# Designing a helical minibinder against a bacterial UPF0102 protein

## How the starting design sits

We begin with an 84-residue minibinder that lays its second and third helices against one helix of the target, the bacterial UPF0102 protein A2Z18_04370. Every structure here comes from a model, and every effect on binding is predicted by scoring those modelled interfaces, with nothing measured.

Target sequence: MAAASELGKRGYRIIGSNYRCRSGEIDLIARDGDTLVFVEVRCKRTADYGTPAESITQAKQQKLAATAQHYLIEHGLEDVDCRFDVAEVSPANGGLAVHVIRDAFSV

Starting design: MSELYERAKEIVERVYGGPIDEDLEEIMRDHLEAIVKKARERGESSEADKDRMVRFFARIALKLIAVASGDPELGKELLRRLRR

Backbone model:
């Protein structure tokens, strides 16, 4: 997956993918240093650098937060710093480009 | 289960300053179920264990309330109140 490969190049350590529970799904779970990062992967048909993660609906944000919290519970992670990132994958010359938006919405 | 939920809900409502939305309460119940299941798997049943579970539950519930509000500064304030 292009998003996982790009995150790895940026120093993220991927520790899970396609996490599911009753509340929803999270595409990637990674460590960025001591921070646990939940990553939403989005595909775009064009390289649009002006489309920010703040376009994630309130309902989607709530589902992502609830799902991330279920992950924390299942893994006994009570005192870990967390954030949500977006990885936007778009067509590029000769392949795929990945744009990572750190801390895409606040928790 | 219901005793722990009531303890945690009391803390959350006191810190938040109001009642919990019904949709959020459903998520909170599911979370507590998972917390209790995890604790049972680990053999955690002491009063200290229950206090830890209640505090963890309250922290994540307040974060979820803040997300639902759409106000990122609310989350910071609620967690500050909880630590008091």
């Amino acid at each position: 997956m292009a998003a996982a490969s790009e995150l790895g190049k940026r120093g993220y350590r991927i520790i899970g993918s396609n996490y599911r529970c009753r509340s929803g799904e999270i595409d990637l779970i990674a460590r960025d240093g001591d921070t646990l990062v939940f990553v939403e992967v989005r595909c775009k048909r064009t390289a649009d650098y002006g489309t920010p993660a703040e376009s994630i609906t309130q309902a989607k944000q709530q589902k992502l937060a609830a799902t991330a919290q279920h992950y924390l519970i299942e893994h006994g992670l009570e005192d870990v710093d967390c954030r949500f990132d977006v990885a936007e994958v778009s067509p590029a010359n000769g392949g795929l480009a990945v744009h990572v938006i750190r801390d895409a919405f606040s928790v | 289960m219901s005793e722990l939920y009531e303890r945690a809900k009391e803390i959350v409502e006191r810190v938040y300053g109001g009642p919990i939305d019904e949709d959020l309460e459903e998520i909170m119940r599911d979370h507590l179920e998972a917390i209790v299941k995890k604790a049972r798997e680990r053999g955690e049943s002491s009063e200290a264990d229950k206090d830890r579970m209640v505090r963890f539950f309250a922290r994540i519930a307040l974060k979820l309330i803040a997300v639902a509000s759409g106000d990122p500064e609310l989350g910071k304030e609620l967690l500050r109140r909880l630590r008091r």

On the binder's helix 2, Ile27 meets the target's Ala66, Ile35 meets its Ile73, and His31 lies between them, hydrogen-bonded to the target's Gln69. From helix 3, Phe56, Ile60, Leu64 and Val67 follow the same target helix back from Ile73 to Gln61. At the edges, the binder's Asp30 pairs with the target's Arg22, and its Lys38 reaches the backbone of the target's Glu74.

Each trial makes substitutions in the best binder so far, which we call the parent.

## The loop after helix 3 and the patch around the target's Ile73

Trial 1 changes Gly70 to Tyr, and the predicted effect is strongly negative. The glycine, in a loop, only grazes the target's Gln58. Tyrosine rests against both Gln58 and Gln61, but the binder shifts, and its His31 and Val67 lose their hydrogen bonds to the target. The ring probably gains its contact at the expense of the overall fit, so we keep glycine.

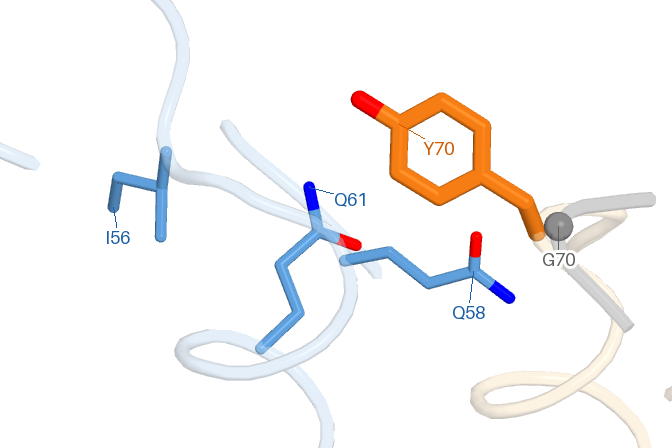
Gly70 to Tyr near the target's Ile56, Gln58 and Gln61, with the old residue in gray, the new one in orange and the target's residues in blue. In every panel, a dashed line is a polar contact in that particular model; only those that persist from model to model count as bonds in the text.

Trial 2 combines Gly18 to Glu, His31 to Leu and Phe56 to Arg, and scores above the parent. Position 18 stays clear of the target. Leu31 gives up histidine's hydrogen bond and covers less ground, but still lies against the target's Gln69 and His70. Arg56 keeps phenylalanine's contacts with the target's Ile73 and Glu78 and adds a salt bridge to the latter, a plausible advantage of putting a positive charge beside an acid.

Nearby, the binder's Leu64 gains a backbone hydrogen bond to the target's Gln62, while Arg59 and Ile60 lose hydrogen bonds. We cannot divide the credit among the substitutions, and all three go into the new parent.

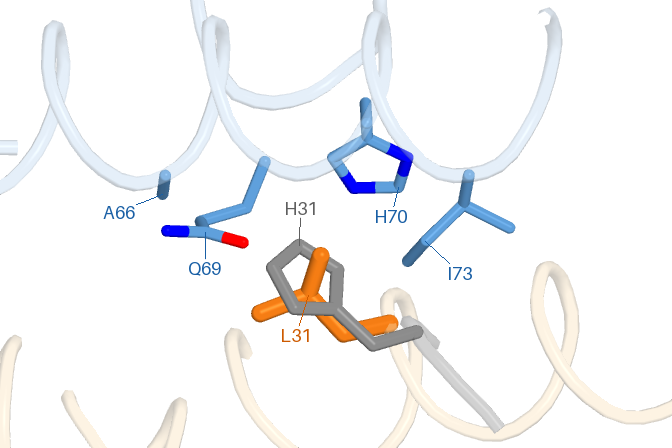
His31 to Leu beside the target's Ala66, Gln69, His70 and Ile73.

## Helix 3 and the link to the target's Arg22

In trial 3 we have Arg59 to Asn with Val67 to Phe, a variant much less likely to bind, by the model. The parent's Arg59 only brushes the target's Asp79, while Val67 sits against its Gln61, Gln62 and Ser106. The model cannot place the variant reliably, so there are no new contacts to read. A ring may be too bulky for valine's spot, though the lost charge could also matter.

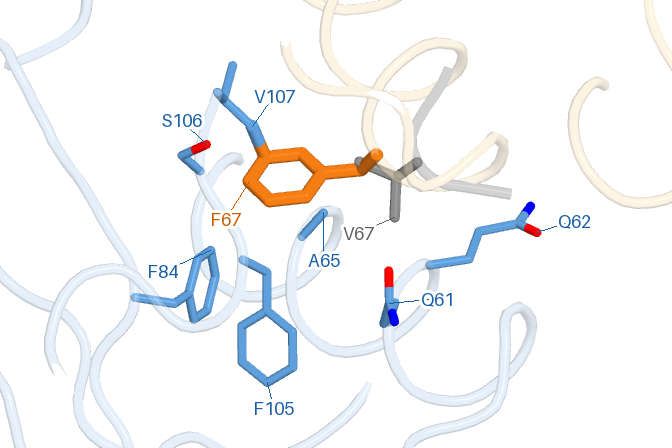
Val67 to Phe among the target's Gln61, Gln62, Ala65, Phe105 and Ser106.

Trial 4 takes Ile35 to Arg, Arg59 to His and Val67 to Phe, and scores far below the parent. Again no dependable placement emerges. Phenylalanine at 67 and the loss of Arg59 recur, and this variant also puts a charge where Ile35 meets the target's greasy Ile73. Any of them could be responsible.

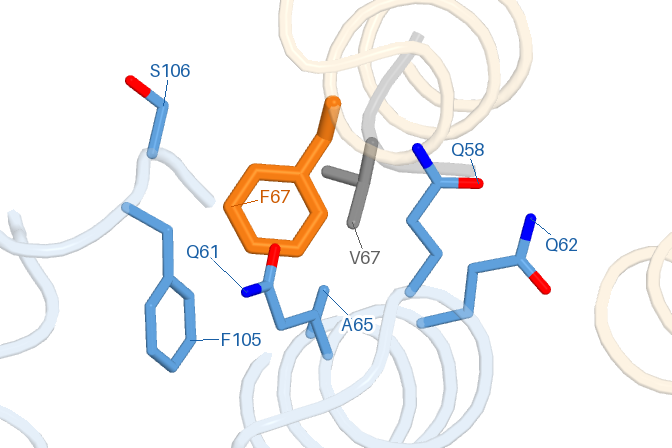
Val67 to Phe with the target's Gln58, Gln61, Gln62 and Ala65.

With Asp30 to Lys, Leu31 to Ile and Arg56 to Ile, trial 5 is expected to be a much weaker binder. Its position on the target is uncertain, but we can see what it surrenders. Lysine puts a like charge opposite the target's Arg22, and isoleucine at 56 cannot pair with the target's Glu78. The branching at 31 also changes, so lost salt bridges are only a likely explanation.

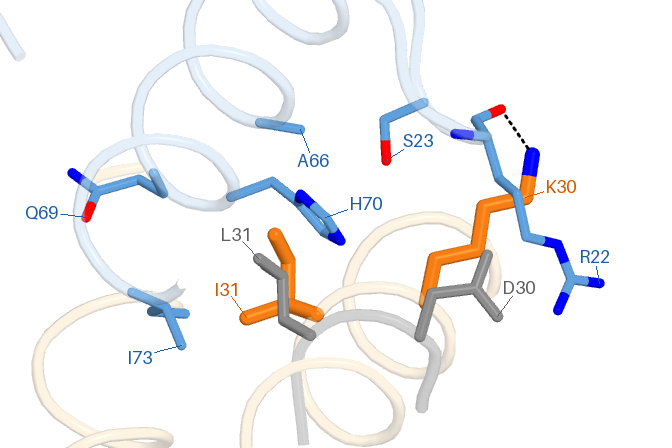
Asp30 to Lys and Leu31 to Ile near the target's Arg22, Gln69, His70 and Ile73.

Trial 6 pairs Asp30 to His with Leu64 to Ser, and the predicted effect is strongly negative. The model settles on no convincing arrangement. Histidine removes the acid facing the target's Arg22, and serine is too small and polar to reproduce leucine's cover of the target's Ala65 and Ala66. Either loss might be enough.

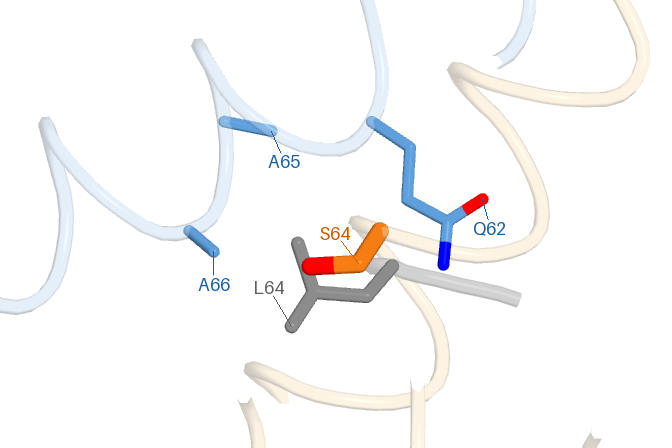
Leu64 to Ser opposite the target's Gln62, Ala65 and Ala66.

Trial 7, Leu64 to Phe and Val67 to Leu, scores well below the parent. Both side chains remain hydrophobic, yet the docking becomes unreliable. These neighbours on helix 3 both touch the target's Gln62, and enlarging them together may hold the helix away from the surface. The parent is still the design from trial 2.

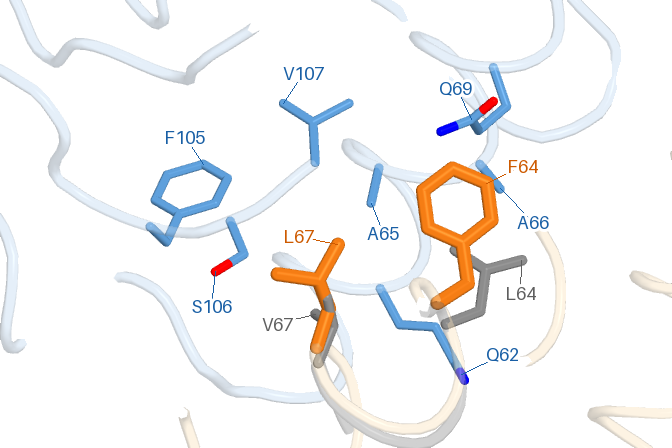
Leu64 to Phe and Val67 to Leu, laid onto the parent's pose near the target's Gln62, Ala65, Ala66 and Ser106.

## Along the target's helix from Gln62 to Ile73

Trial 8 changes Ile27 to Met and Ile35 to Met, and the result is expected to be a stronger binder. In the parent, Ile27 only skims the target's Gln62 and Ala66. Methionine, longer and unbranched, settles against both and reaches Lys63 too. Met35 keeps the contact with the target's Ile73.

Elsewhere, the binder's Leu31 and Ala34 gain contact with the target's Ile73 and His70 respectively, and its Arg42 hydrogen-bonds to the backbone of the target's Gly76. Flexible side chains may let helix 2 seat more closely, although neither methionine is tested alone. Both are carried forward.

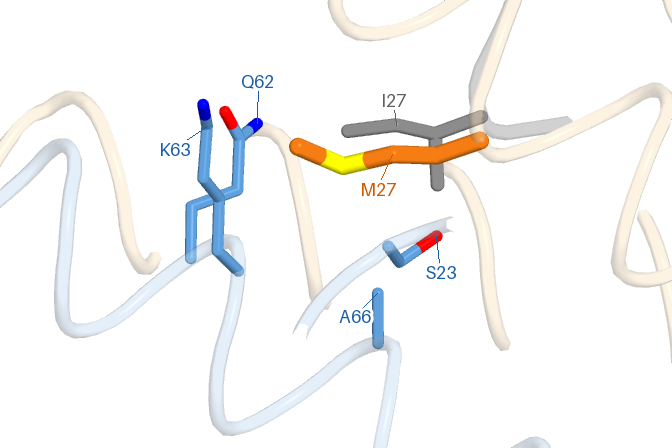
Ile27 to Met beside the target's Ser23, Gln62, Lys63 and Ala66.

Ala34 to Leu and Leu64 to Phe make up trial 9, which the model finds far less likely to bind. Ala34 already touches the target's His70 and Ile73 with just a methyl group, so leucine may not have room. Phenylalanine adds bulk on the other helix. With no trustworthy structure for the variant, crowding remains an inference.

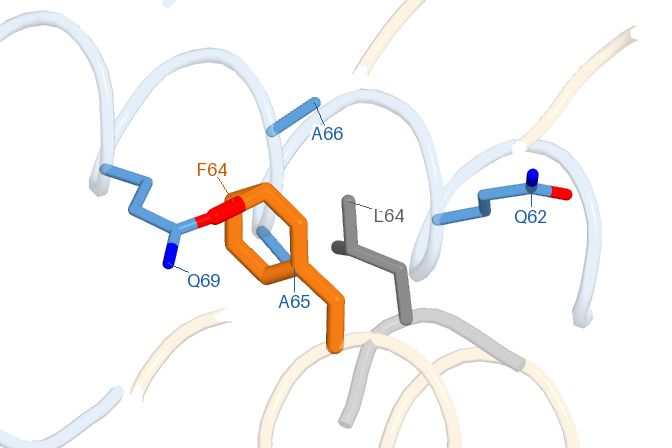
Leu64 to Phe facing the target's Gln62, Ala65, Ala66 and Gln69.

In trial 10, Arg52 to Gln comes with Leu64 to Phe, and the score falls far below the parent's. The placement is again unresolved. Arg52 has no lasting contact with the target, so suspicion falls on position 64, though an indirect effect from 52 is possible.

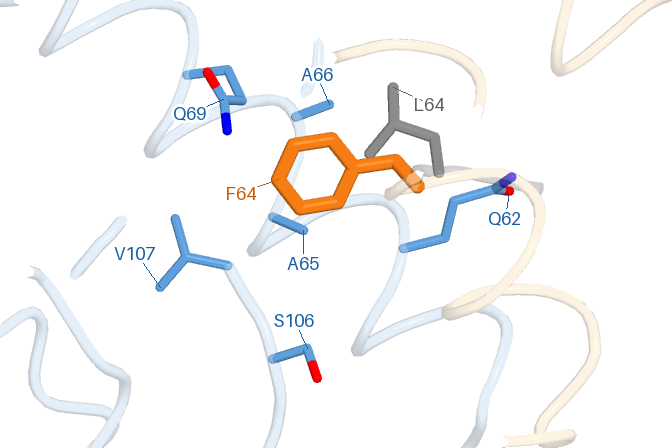
Leu64 to Phe, laid onto the parent's pose near the target's Gln62, Ala65, Ala66 and Gln69.

For trial 11, Met27 to Phe and Arg52 to Tyr, the predicted effect is large and negative. The binder adopts a different pose. Phe27 keeps the target's Ala66 but leaves Gln62 and Lys63 for His70 and the stretch from Cys21 to Ser23, while Tyr52 stays off the target. A rigid ring perhaps cannot follow methionine's path. We stay with the trial 8 design.

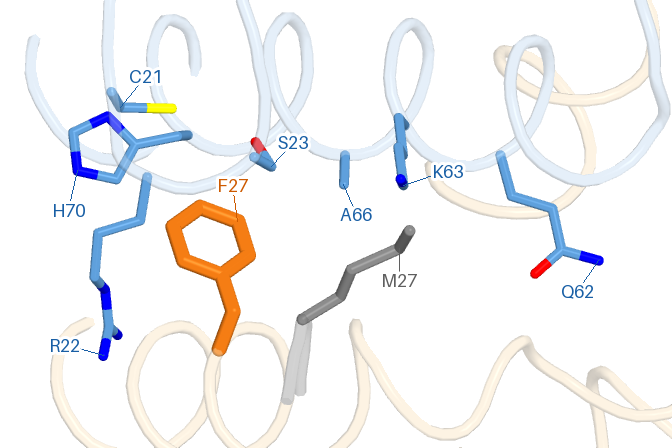
Met27 to Phe with the target's Cys21, Arg22, Ser23, Gln62, Lys63, Ala66 and His70.

## The edges of the interface

Trial 12 makes Lys38 to Ala and Gly70 to Lys, giving what is expected to be a far weaker binder. The model offers no firm placement. Alanine cannot reproduce lysine's reach across the target's Ile73, Glu74 and Gly76, or its hydrogen bond to the Glu74 backbone. As in trial 1, the loop also loses its glycine, whose small size or backbone freedom may matter.

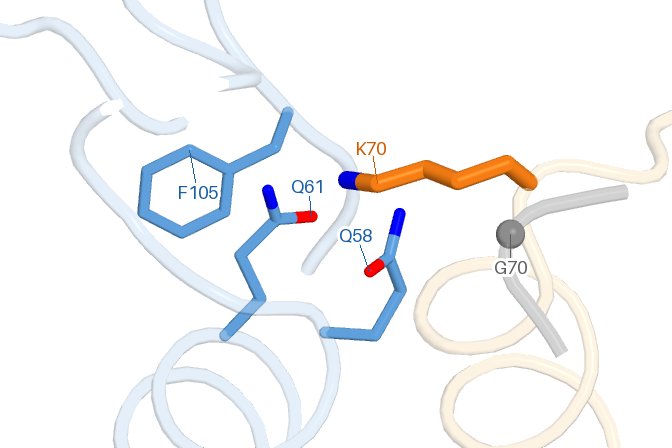
Gly70 to Lys, laid onto the parent's pose near the target's Gln58, Gln61 and Phe105.

Trial 13 is Lys63 to Leu alone, and it scores below the parent. Lysine makes only glancing contact with the target's Val107, and leucine makes none that persists, so the greasier side chain buys no packing. The binder's Arg56 also loses its salt bridge to the target's Glu78. We keep lysine, though these contacts give no clear cause.

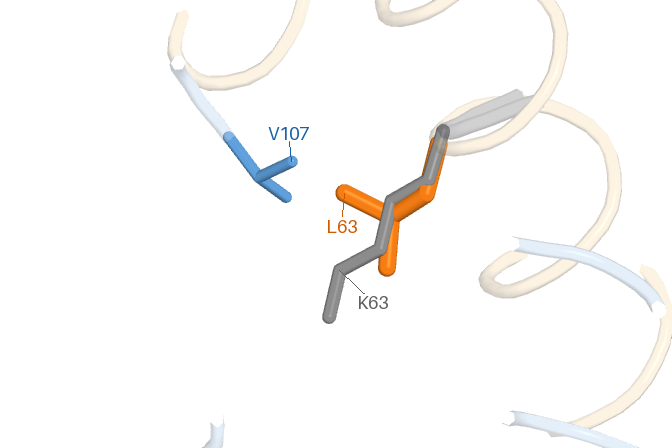
Lys63 to Leu near the target's Val107.

Val67 to Gln, in trial 14, leaves predicted binding about unchanged. Glutamine keeps valine's contacts with the target's Gln61 and Gln62 and adds a hydrogen bond to Gln61, while the binder's Arg56 salt bridge drops out. The site evidently tolerates a longer, polar side chain, perhaps because an amide suits these neighbours. With no gain, valine stays.

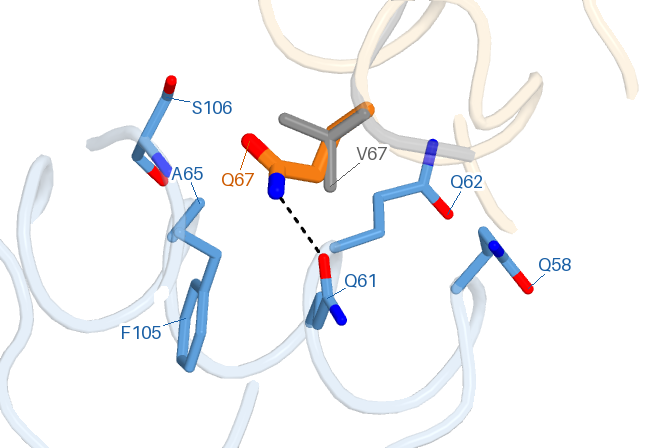
Val67 to Gln among the target's Gln58, Gln61, Gln62 and Ala65.

## Positions along helix 3

Trial 15 changes Phe57 to Val, and this design is more likely to bind, by the model. Neither residue makes lasting contact with the target. The binder's Lys38 even loses touch with the target's Ile73, and the Arg42 hydrogen bond and Arg56 salt bridge disappear. The contacts do not explain the gain, which might arise from how the binder's own helices fit together. Val57 joins the parent.

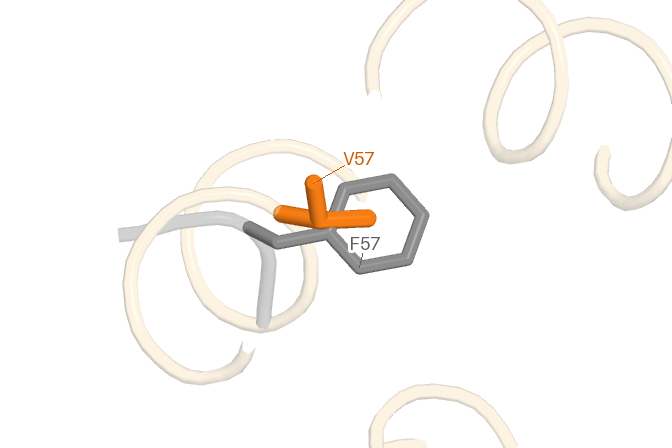
Phe57 to Val, with no target residue close enough to be drawn.

Trial 16 tests Leu64 to Phe by itself, and the predicted effect is strongly negative. Phenylalanine touches the same target residues as leucine: Gln62, Ala65 and Ala66. Over on helix 2, however, Met27 loses the target's Gln62 and Lys63, and Ala34 loses its His70. The ring seems to prop the binder away from the surface. This substitution alone is costly, which fits trials 7, 9 and 10 without clearing the other changes made there.

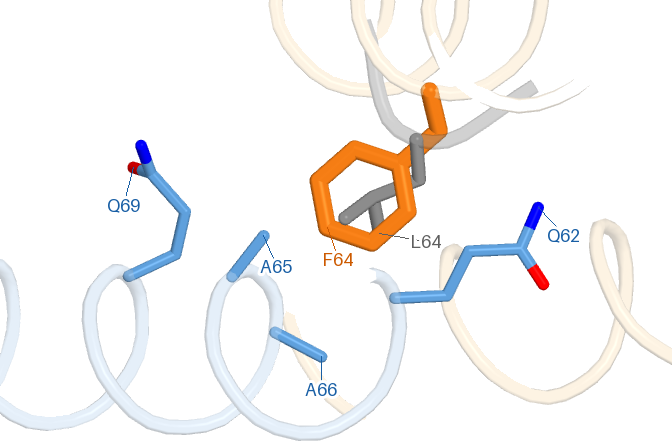
Leu64 to Phe against the target's Gln62, Ala65, Ala66 and Gln69.

## The final design

The best design is the one from trial 15. It carries Gly18 to Glu, Ile27 to Met, His31 to Leu, Ile35 to Met, Phe56 to Arg and Phe57 to Val. It scores far above the start, and the model is confident in its interface.

Final sequence: MSELYERAKEIVERVYGEPIDEDLEEMMRDLLEAMVKKARERGESSEADKDRMVRRVARIALKLIAVASGDPELGKELLRRLRR

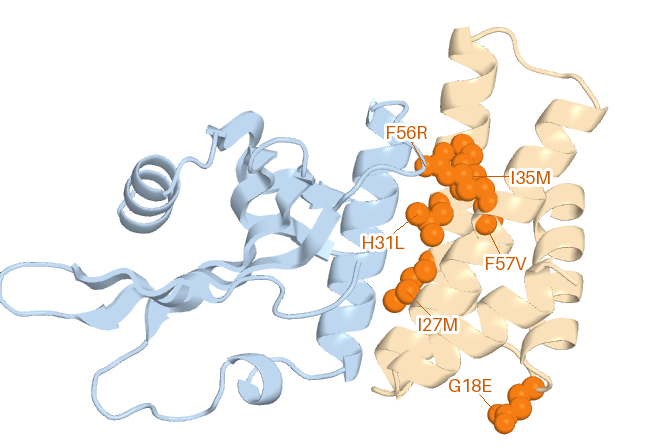
The whole final complex, with the target in pale blue, the binder in pale orange and the side chains that differ from the start as orange spheres.

## What this target wants from a binder

The predictions favor moderately sized nonpolar side chains along the target's helix from Gln61 to Ile73. The clearest case is the binder's Leu64, over the target's Ala65 and Ala66. On helix 2, the favored combination has flexible Met27 at the target's Gln62, Lys63 and Ala66, with Leu31, small Ala34 and Met35 around its His70 and Ile73. The binder's Ile60 covers the target's Gln69, and position 67 accepts valine or glutamine.

Around this patch, the model favors complementary polar groups. In the final design, the binder's Asp30 and Glu33 pair with the target's Arg22, and Lys38 hydrogen-bonds to the target's Glu74 backbone. The binder's Arg59 now supplies the salt bridge to the target's Glu78, while Arg56 bonds to the backbone of its Leu77. Lysine is preferred to leucine at binder position 63, and valine to phenylalanine at 57, away from the target.

The predictions argue most directly against phenylalanine at binder position 64 and tyrosine in place of Gly70. Rings at 27 or 67, extra bulk at 34, and removal of the charges at 30, 38, 56 or 59 also fare badly, though only in combination with other substitutions. Overall, the model prefers side chains that let both helices lie close to the target, even over ones that touch more of it locally.